# Reading a Binder Interface: Substitutions Against a Putative Gamma-Glutamylcyclotransferase

A tyrosine on a helix is the most distinctive feature of this site: a broad aromatic ring with a polar hydroxyl, set among arginines, glutamates and a few greasy side chains. The target is a putative gamma-glutamylcyclotransferase from Pseudomonadota, and the binder is a 69-residue minibinder. The structures and the outcomes below were all computed from modeled complexes; nothing was measured.

Target sequence: MQRLFVYGTLMRGGAMHRLLAREAEYLGPAWVRGRLYRVDDYPGLVPGGGPADRVRGECYRLKTPARTLARLDAYEGCALGQAASPEYRRERLSVHLESGAVLPAWVYVYRRPVHPLRRIPDGRFR

Starting binder sequence: GVEDMSPEDLLLLKFLLLFAHAEAKSEEEAREKAAELVKEYGLDPSIVEKLSPEQIEELIEQARGHRPV

Predicted structure:
Amino acid sequence: MQRLFVYGTLMRGGAMHRLLAREAEYLGPAWVRGRLYRVDDYPGLVPGGGPADRVRGECYRLKTPARTLARLDAYEGCALGQAASPEYRRERLSVHLESGAVLPAWVYVYRRPVHPLRRIPDGRFR
Amino acid sequence: GVEDMSPEDLLLLKFLLLFAHAEAKSEEEAREKAAELVKEYGLDPSIVEKLSPEQIEELIEQARGHRPV
């Protein structure tokens, strides 16, 4: 799988976009079915919900998928320390490009409880 | 030096140090991988040579306060 959907700090204009800028081709704005929450200065996506629940972001084609994903996955390994459960997992979800295409892509989904977190009601991280 | 870097370059450096240390089997290998990554992303690799092990550890810890999503 060479596609990645991002919805927060990796988006264009985001603080961490430079991790993708030379590693991926921008495919365009997109959404996935789910809800978006403010975790801290970064968001978390929980997939599913009803048909009105959309998280808006960007879809990319990775030039070297295995290398780029290994680097992004390594953050989870280092950030977890010992015995902690992962904050995020990488999952395959259906991504709806605004161009009309529906394609599978990798998404980093939030795996911790969301009840203490503020929901972002329009599904767009700013 | 690190103190002269833009905030954007510094954040990038922190993540590249984290990636290199996650992939490496020793501190020597980690510094070599970090220099290669820093050069690949358009930063000066000599920055890595000037960092003490304690400075590297602190920068990596600071990277953990952010999430690439």

The tyrosine is target Tyr75. In the starting model, Phe15 and Leu18 of the binder's first helix packed on it, as did the tail residues Arg67 and Pro68. Nearby, binder Phe19 lay on target Leu19 and Arg71, while binder Glu40, on the second helix, paired with target Arg67 and Arg71. At the end of the tail, Val69 bonded through its backbone to target Gly8, Thr9 and Leu10. Each design below changed the working design, meaning the best one so far.

## Phe15Asp + Arg64Asn

This pair was strongly disfavored by the calculation, and the starting binder remained the working design. Phe15, on helix 1, had packed on target Met16, Leu19 and Tyr75. Arg64, on helix 4, had offered a backbone hydrogen bond to Tyr75. Neither replacement could be placed dependably in the model. A likely reason is that Asp15 put a charge where a greasy ring had been, though the two substitutions were not separated.

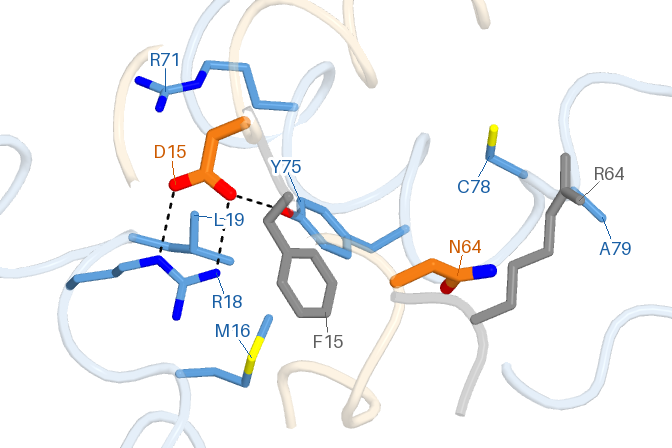
Phe15Asp + Arg64Asn near target Met16, Leu19 and Tyr75, with the old side chains gray, the new ones orange and the target's residues blue. Here and below, any dashes link polar atoms that lie close in one sampled model; a bond that most other predictions lack is treated as absent in the text.

## Ala63Trp + Pro68Lys

The calculation predicted a loss for this pair, so neither substitution was kept. Ala63, on helix 4, had made a backbone hydrogen bond to target Tyr75; Trp63 packed on that ring instead. In the tail, Pro68 had touched target Leu10, Met16, Leu72 and Tyr75, but Lys68 kept only Tyr75. The binder also shifted on the target. Trp63 may simply have been too bulky for the original fit.

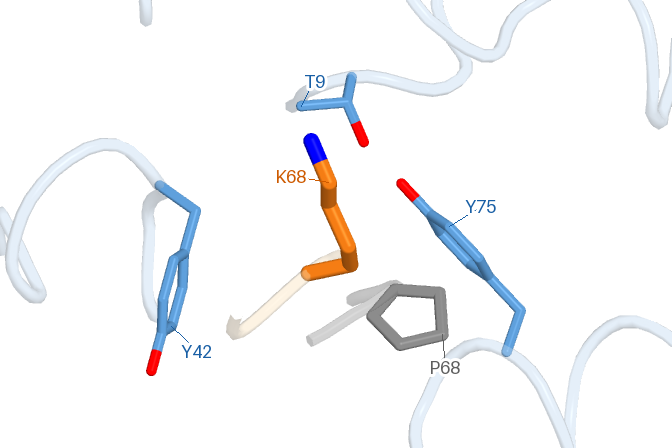
Pro68Lys near target Thr9, Tyr42 and Tyr75, with the old binder laid onto the new pose.

## Glu40Lys + Leu43Ile

Together these made no clear difference to the prediction, and the working design stayed as it was. Glu40, on helix 2, had paired with target Arg67 and Arg71 while sitting close to the like-charged target Glu23. Lys40 reversed the arrangement, pairing with Glu23 and crowding Arg67. With both charges present on the target, either sign could find a partner, which may explain the tie. Residue 43, in a loop, had no steady contact before or after.

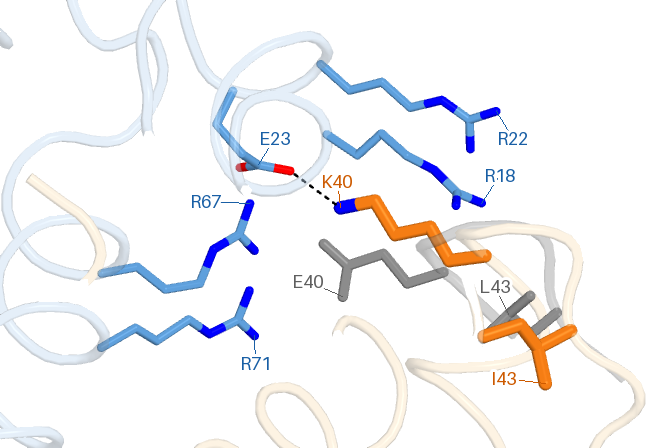
Glu40Lys + Leu43Ile near target Glu23, Arg67 and Arg71.

## Pro68Lys

Tested alone, this substitution came out level with the working design and was not carried forward. Lys68 gave up proline's contacts with target Leu10, Met16, Leu72 and Tyr75 and lay against Tyr42 instead, as the binder shifted. Since lysine by itself cost nothing clear, the loss predicted for the earlier pair probably owed more to Trp63, or to the combination.

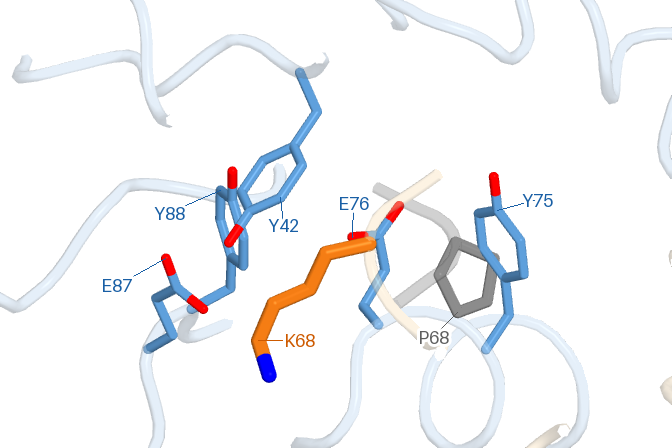
Pro68Lys near target Tyr42, Tyr75 and Glu76, with the old binder laid onto the new pose.

## Phe19Trp

The calculation barely distinguished this design from the working one, which was retained. Phe19, on helix 1, had packed on target Leu19 and Arg71. Trp19 kept Arg71 and exchanged Leu19 for Tyr75. Both side chains are large and aromatic, a plausible reason for the similar result.

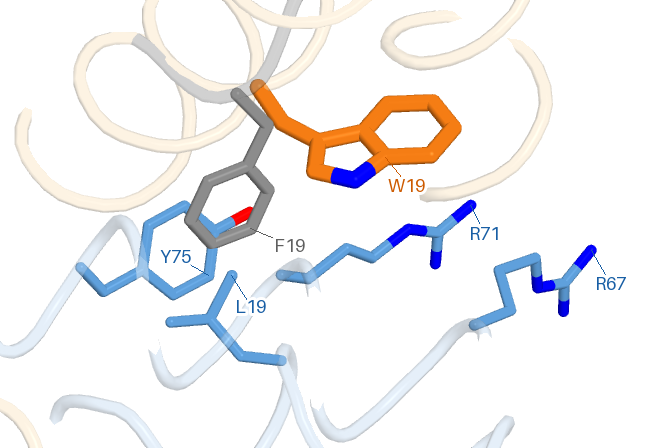
Phe19Trp near target Leu19, Arg71 and Tyr75.

## Arg64Met + Val69Ser

No clear change was predicted here, and both substitutions were set aside. Met64 lost the backbone hydrogen bond to target Tyr75 and made only slight contact with Gly81 and Gln82. Val69 had packed on target Tyr7, Pro43 and Tyr88 and bonded through its backbone to the Gly8–Leu10 strand edge; Ser69 packed on Tyr42 and hydrogen-bonded to Tyr75. The binder moved as well. New contacts may have offset the lost ones.

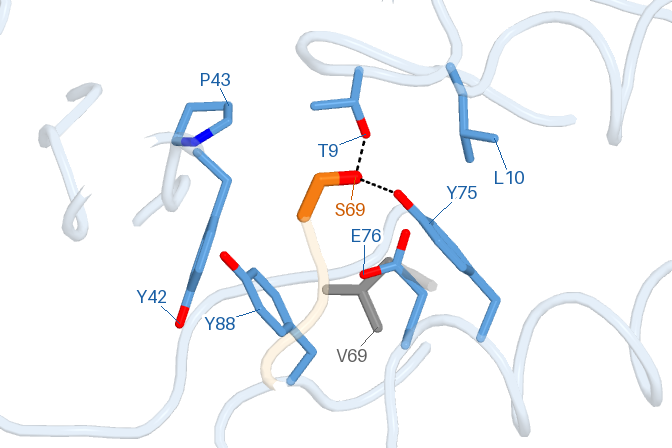
Val69Ser near target Thr9, Tyr42, Tyr75 and Tyr88, with the old binder laid onto the new pose.

## Leu37Asn + Glu40Arg

This helix 2 pair was neither favored nor disfavored, leaving the working design in place. Leu37 had only grazed target Arg71, whereas the polar Asn37 hydrogen-bonded to it. Arg40, like Lys40 before it, paired with target Glu23 and sat near the like-charged Arg67. Binder Tyr41 lost its hydrogen bond to Arg71. The mixed charges on the target again offer a reasonable account of the tie.

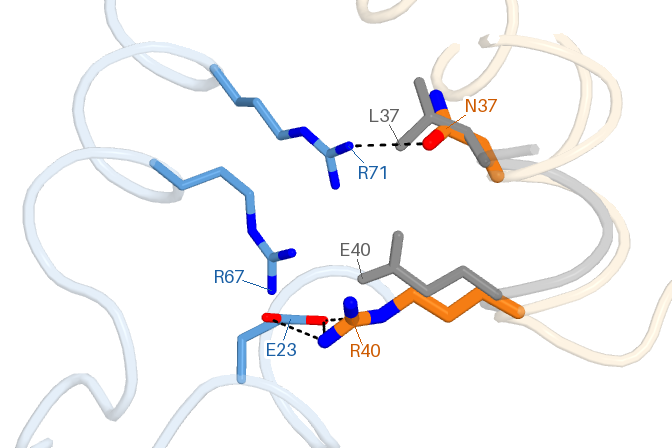
Leu37Asn + Glu40Arg near target Glu23, Arg67 and Arg71.

## Glu8Arg + Asp9Ile

A predicted loss followed from this pair at the start of helix 1, and the working design was kept. Asp9 had formed a salt bridge with target Arg18; the uncharged Ile9 could only graze it. Arg8 did gain hydrogen bonds to the backbone of target Gly13 and Gly14 and packed on Ala15. Losing the salt bridge may have outweighed those gains, but the pair cannot show each residue's share.

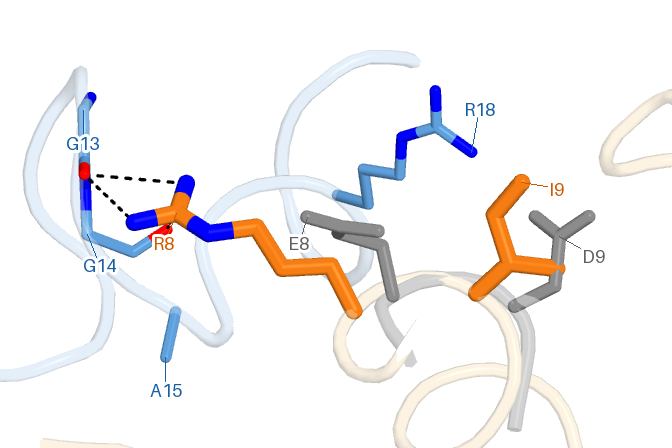
Glu8Arg + Asp9Ile near target Gly13, Gly14 and Arg18.

## Pro68Lys + Val69Ser

This tail pair was favored by the calculation and became the new working design. Lys68 packed on target Tyr75 and Glu76 and made a backbone hydrogen bond to Tyr88. Ser69 kept its backbone bonding with Thr9 and its contact with Tyr88, but lost Tyr7 and Pro43. Having a positive lysine near Glu76 may have helped. Lysine alone had shown no clear gain, so the benefit seems to depend on the pairing, within a shifted pose.

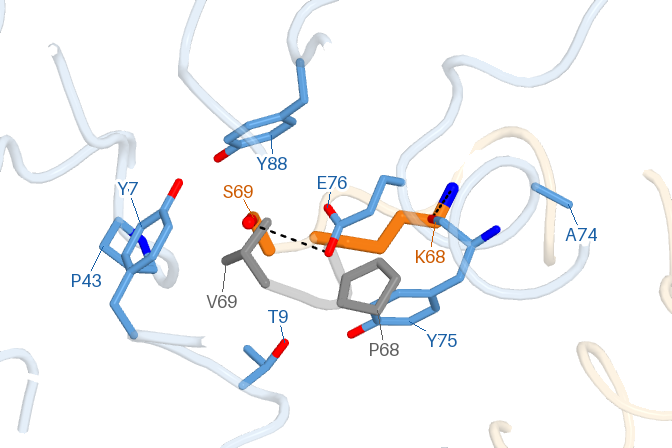
Pro68Lys + Val69Ser near target Thr9, Tyr75, Glu76 and Tyr88.

## Phe19Tyr + Tyr41Phe

The calculation strongly disfavored this pair, and the working design, now carrying Lys68 and Ser69, was unchanged. Tyr19 retained contact with target Arg71 but traded Leu19 for Ala74. On helix 2, Tyr41 had packed on target Arg18 and hydrogen-bonded to target Glu23; Phe41 packed on Arg18 and Leu19. Elsewhere, binder Glu23 lost its salt bridge with target Arg71, a plausible contributor to the drop.

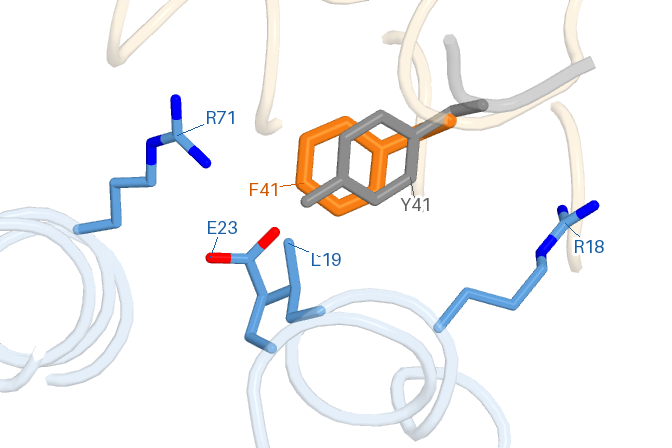
Tyr41Phe, from the design that also carried Phe19Tyr, near target Arg18, Leu19 and Glu23.

## Tyr41Phe

On its own, this substitution brought a predicted gain and was carried forward. Phe41 gave up the hydrogen bond to target Glu23 and rested lightly among Arg18, Leu19, Glu23 and Arg71. The hydroxyl was evidently dispensable in the model, although these light contacts do not explain why removing it helped. The result also points to Phe19Tyr, or its combination with Phe41, as the source of the preceding loss.

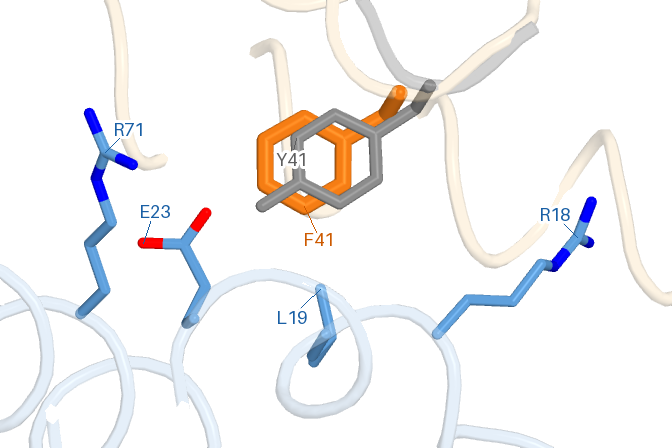
Tyr41Phe near target Arg18, Leu19, Glu23 and Arg71.

## Leu37Ser + Lys68Arg

A large predicted loss met this pair, so Leu37 and Lys68 were retained. Residue 37 grazed target Arg71 both before and after. Lys68 had hydrogen-bonded to the backbone of target Tyr75, packed on Tyr75 and Glu76, and bonded through its own backbone to Tyr88; Arg68 kept only the packing on Tyr75. The charge was the same, so charge alone cannot account for the result, and the two substitutions were not separated.

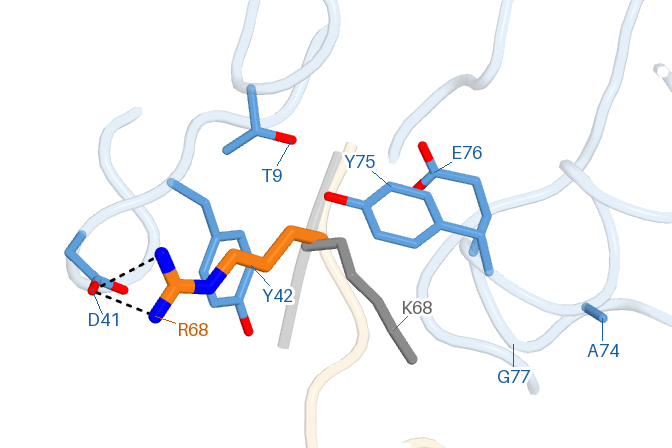
Lys68Arg near target Tyr42, Tyr75 and Glu76.

## Glu23Trp

This single substitution on helix 1 was strongly disfavored, and Glu23 stayed. The glutamate had formed a salt bridge with target Arg71. Trp23, large and uncharged, packed on Ala70 instead. Loss of the charge pair is the simplest explanation.

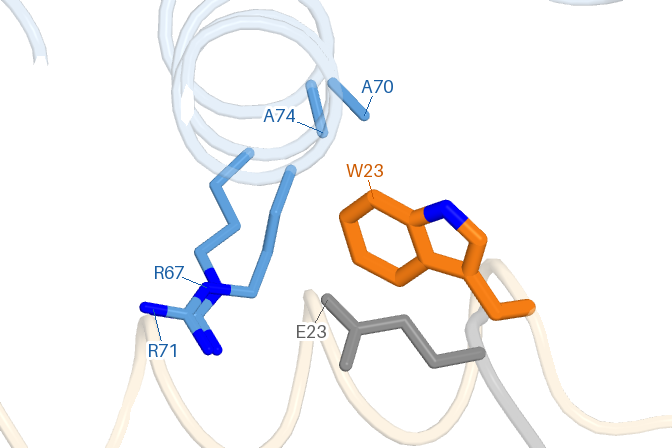
Glu23Trp near target Ala70 and Arg71.

## Leu12Tyr + Glu23Asp

Here too the predicted loss was large, and neither helix 1 substitution was adopted. Tyr12 kept Leu12's contacts with target Arg18 and Leu19, and added Met16 and hydrogen bonds to the target backbone. Asp23, by contrast, had no steady contact. It carries the same charge as glutamate on a shorter side chain, which may have left Arg71 out of reach. Tyr12 could still have contributed to the loss.

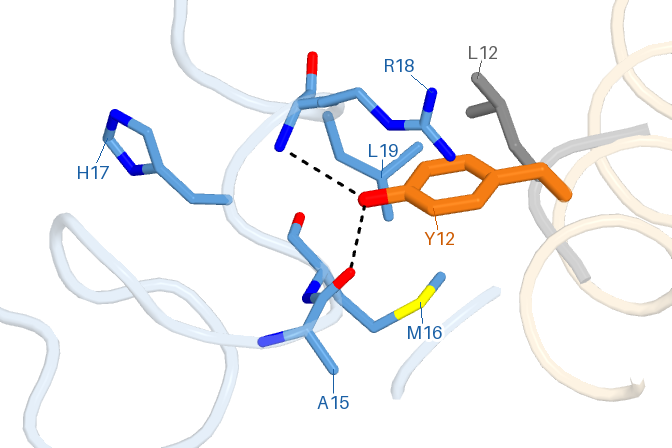
Leu12Tyr near target Ala15, Met16, Arg18 and Leu19.

## Phe19Leu + Arg67Tyr

The calculation placed this design far below the working one, which did not change. Phe19 had packed on target Leu19, Arg71 and Ala74; the smaller Leu19 of the binder held only Arg71. In the tail, Arg67 had packed on target Tyr42, while Tyr67 moved to Tyr75. The binder's Glu23 also lost its salt bridge with target Arg71. Reduced bulk at position 19 may have mattered, but Tyr67 is not excluded.

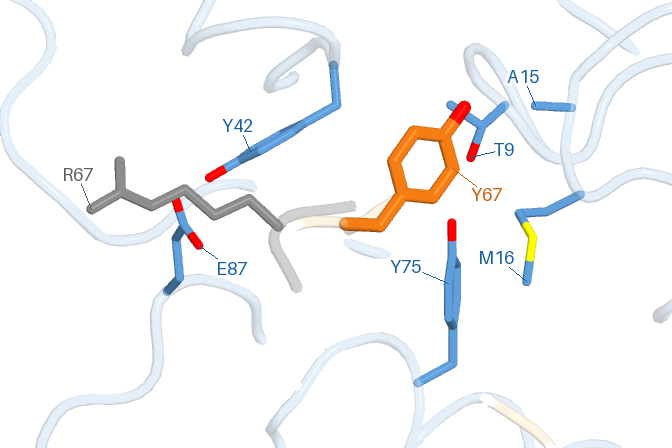
Arg67Tyr near target Tyr42, Tyr75 and Glu87.

## Phe19Thr + Leu37Asp

Another large predicted loss came with this pair, and both original residues remained. The model gave no reliable position for either Thr19 or Asp37. Threonine is much smaller than phenylalanine and has no ring to cover target Leu19, Arg71 and Ala74, a probable part of the problem. The effect of Asp37 is unresolved.

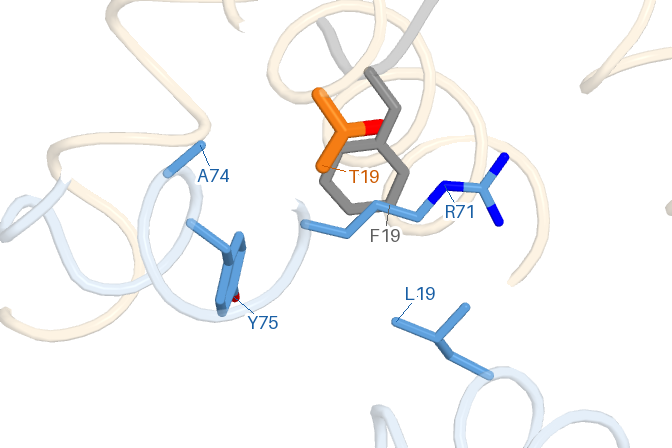
Phe19Thr near target Leu19, Arg71 and Ala74.

## Ala22Leu + Leu37Ile

This pair was favored by the calculation and entered the working design. Leu22, on helix 1, reached target Ala74 only lightly, where Ala22 had made no steady contact. Ile37 grazed Arg71 much as Leu37 had. Binder Ser69 gained a hydrogen bond to target Glu76. These small differences do not clearly explain the gain, nor do they show which substitution supplied it.

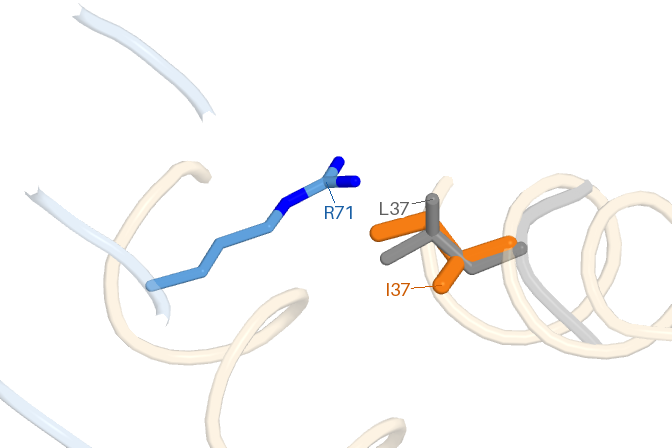
Leu37Ile near target Arg71.

## Phe41Ser

The prediction showed no clear change, so Phe41 was kept. Phe41 had packed on target Arg18, Leu19 and Glu23, whereas the small Ser41 only brushed Arg18. Binder Glu8 gained a salt bridge with Arg18, which may have compensated.

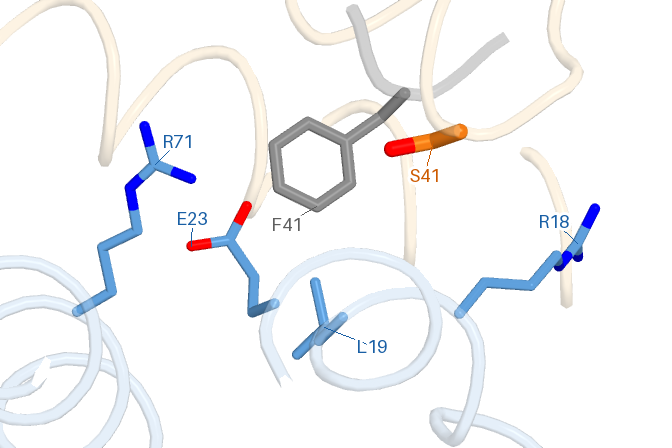
Phe41Ser near target Arg18, Leu19 and Glu23.

## The Final Design

The overall best was the design from Ala22Leu + Leu37Ile, which also carried Tyr41Phe, Pro68Lys and Val69Ser. Its predicted gain over the starting binder was large.

Final binder sequence: GVEDMSPEDLLLLKFLLLFAHLEAKSEEEAREKAAEIVKEFGLDPSIVEKLSPEQIEELIEQARGHRKS

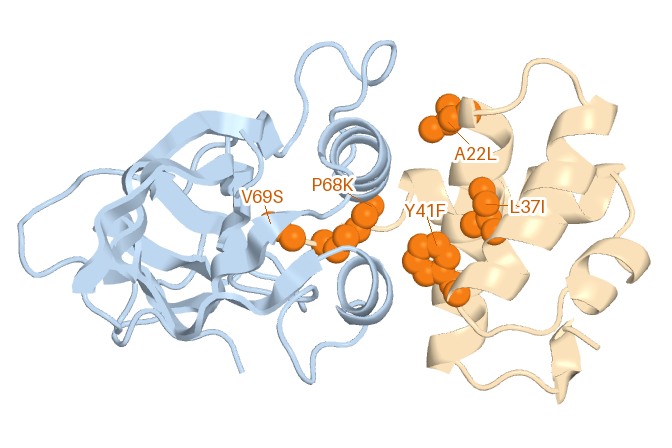
The whole final complex, with the target pale blue, the binder pale orange, and the side chains that differ from the start shown as orange spheres.

## What This Target Wants From a Binder

The predictions favor a first helix that is greasy in the middle and acidic at the sides. Position 15 carries a phenylalanine against target Met16 and Tyr75, and a charge there looks risky. Position 19 wants a large aromatic side chain: tryptophan matched phenylalanine, while tyrosine, leucine and threonine all appeared in strongly disfavored pairs. Position 23 has the clearest charge requirement, a glutamate facing target Arg71; tryptophan failed alone in the calculation, and the shorter aspartate did so beside Tyr12. Asp9, opposite target Arg18, also seems worth keeping, though it was only tested alongside a change at position 8.

The second helix is more forgiving. Position 40 accepted either charge in the pairs tried, and position 41 does not need tyrosine's hydroxyl, since phenylalanine was favored and serine then matched it. Position 37 makes only light contact, and its role remains uncertain.

In the tail, the predictions favor Lys68 together with Ser69, close to target Tyr75 and Glu76, with the backbone of residue 69 held against Thr9. Lysine alone gave no clear gain, and arginine at position 68 is doubtful. Avoid trading away the Arg71 salt bridge or the aromatic bulk at position 19 for new contacts elsewhere: several disfavored designs gained contacts too.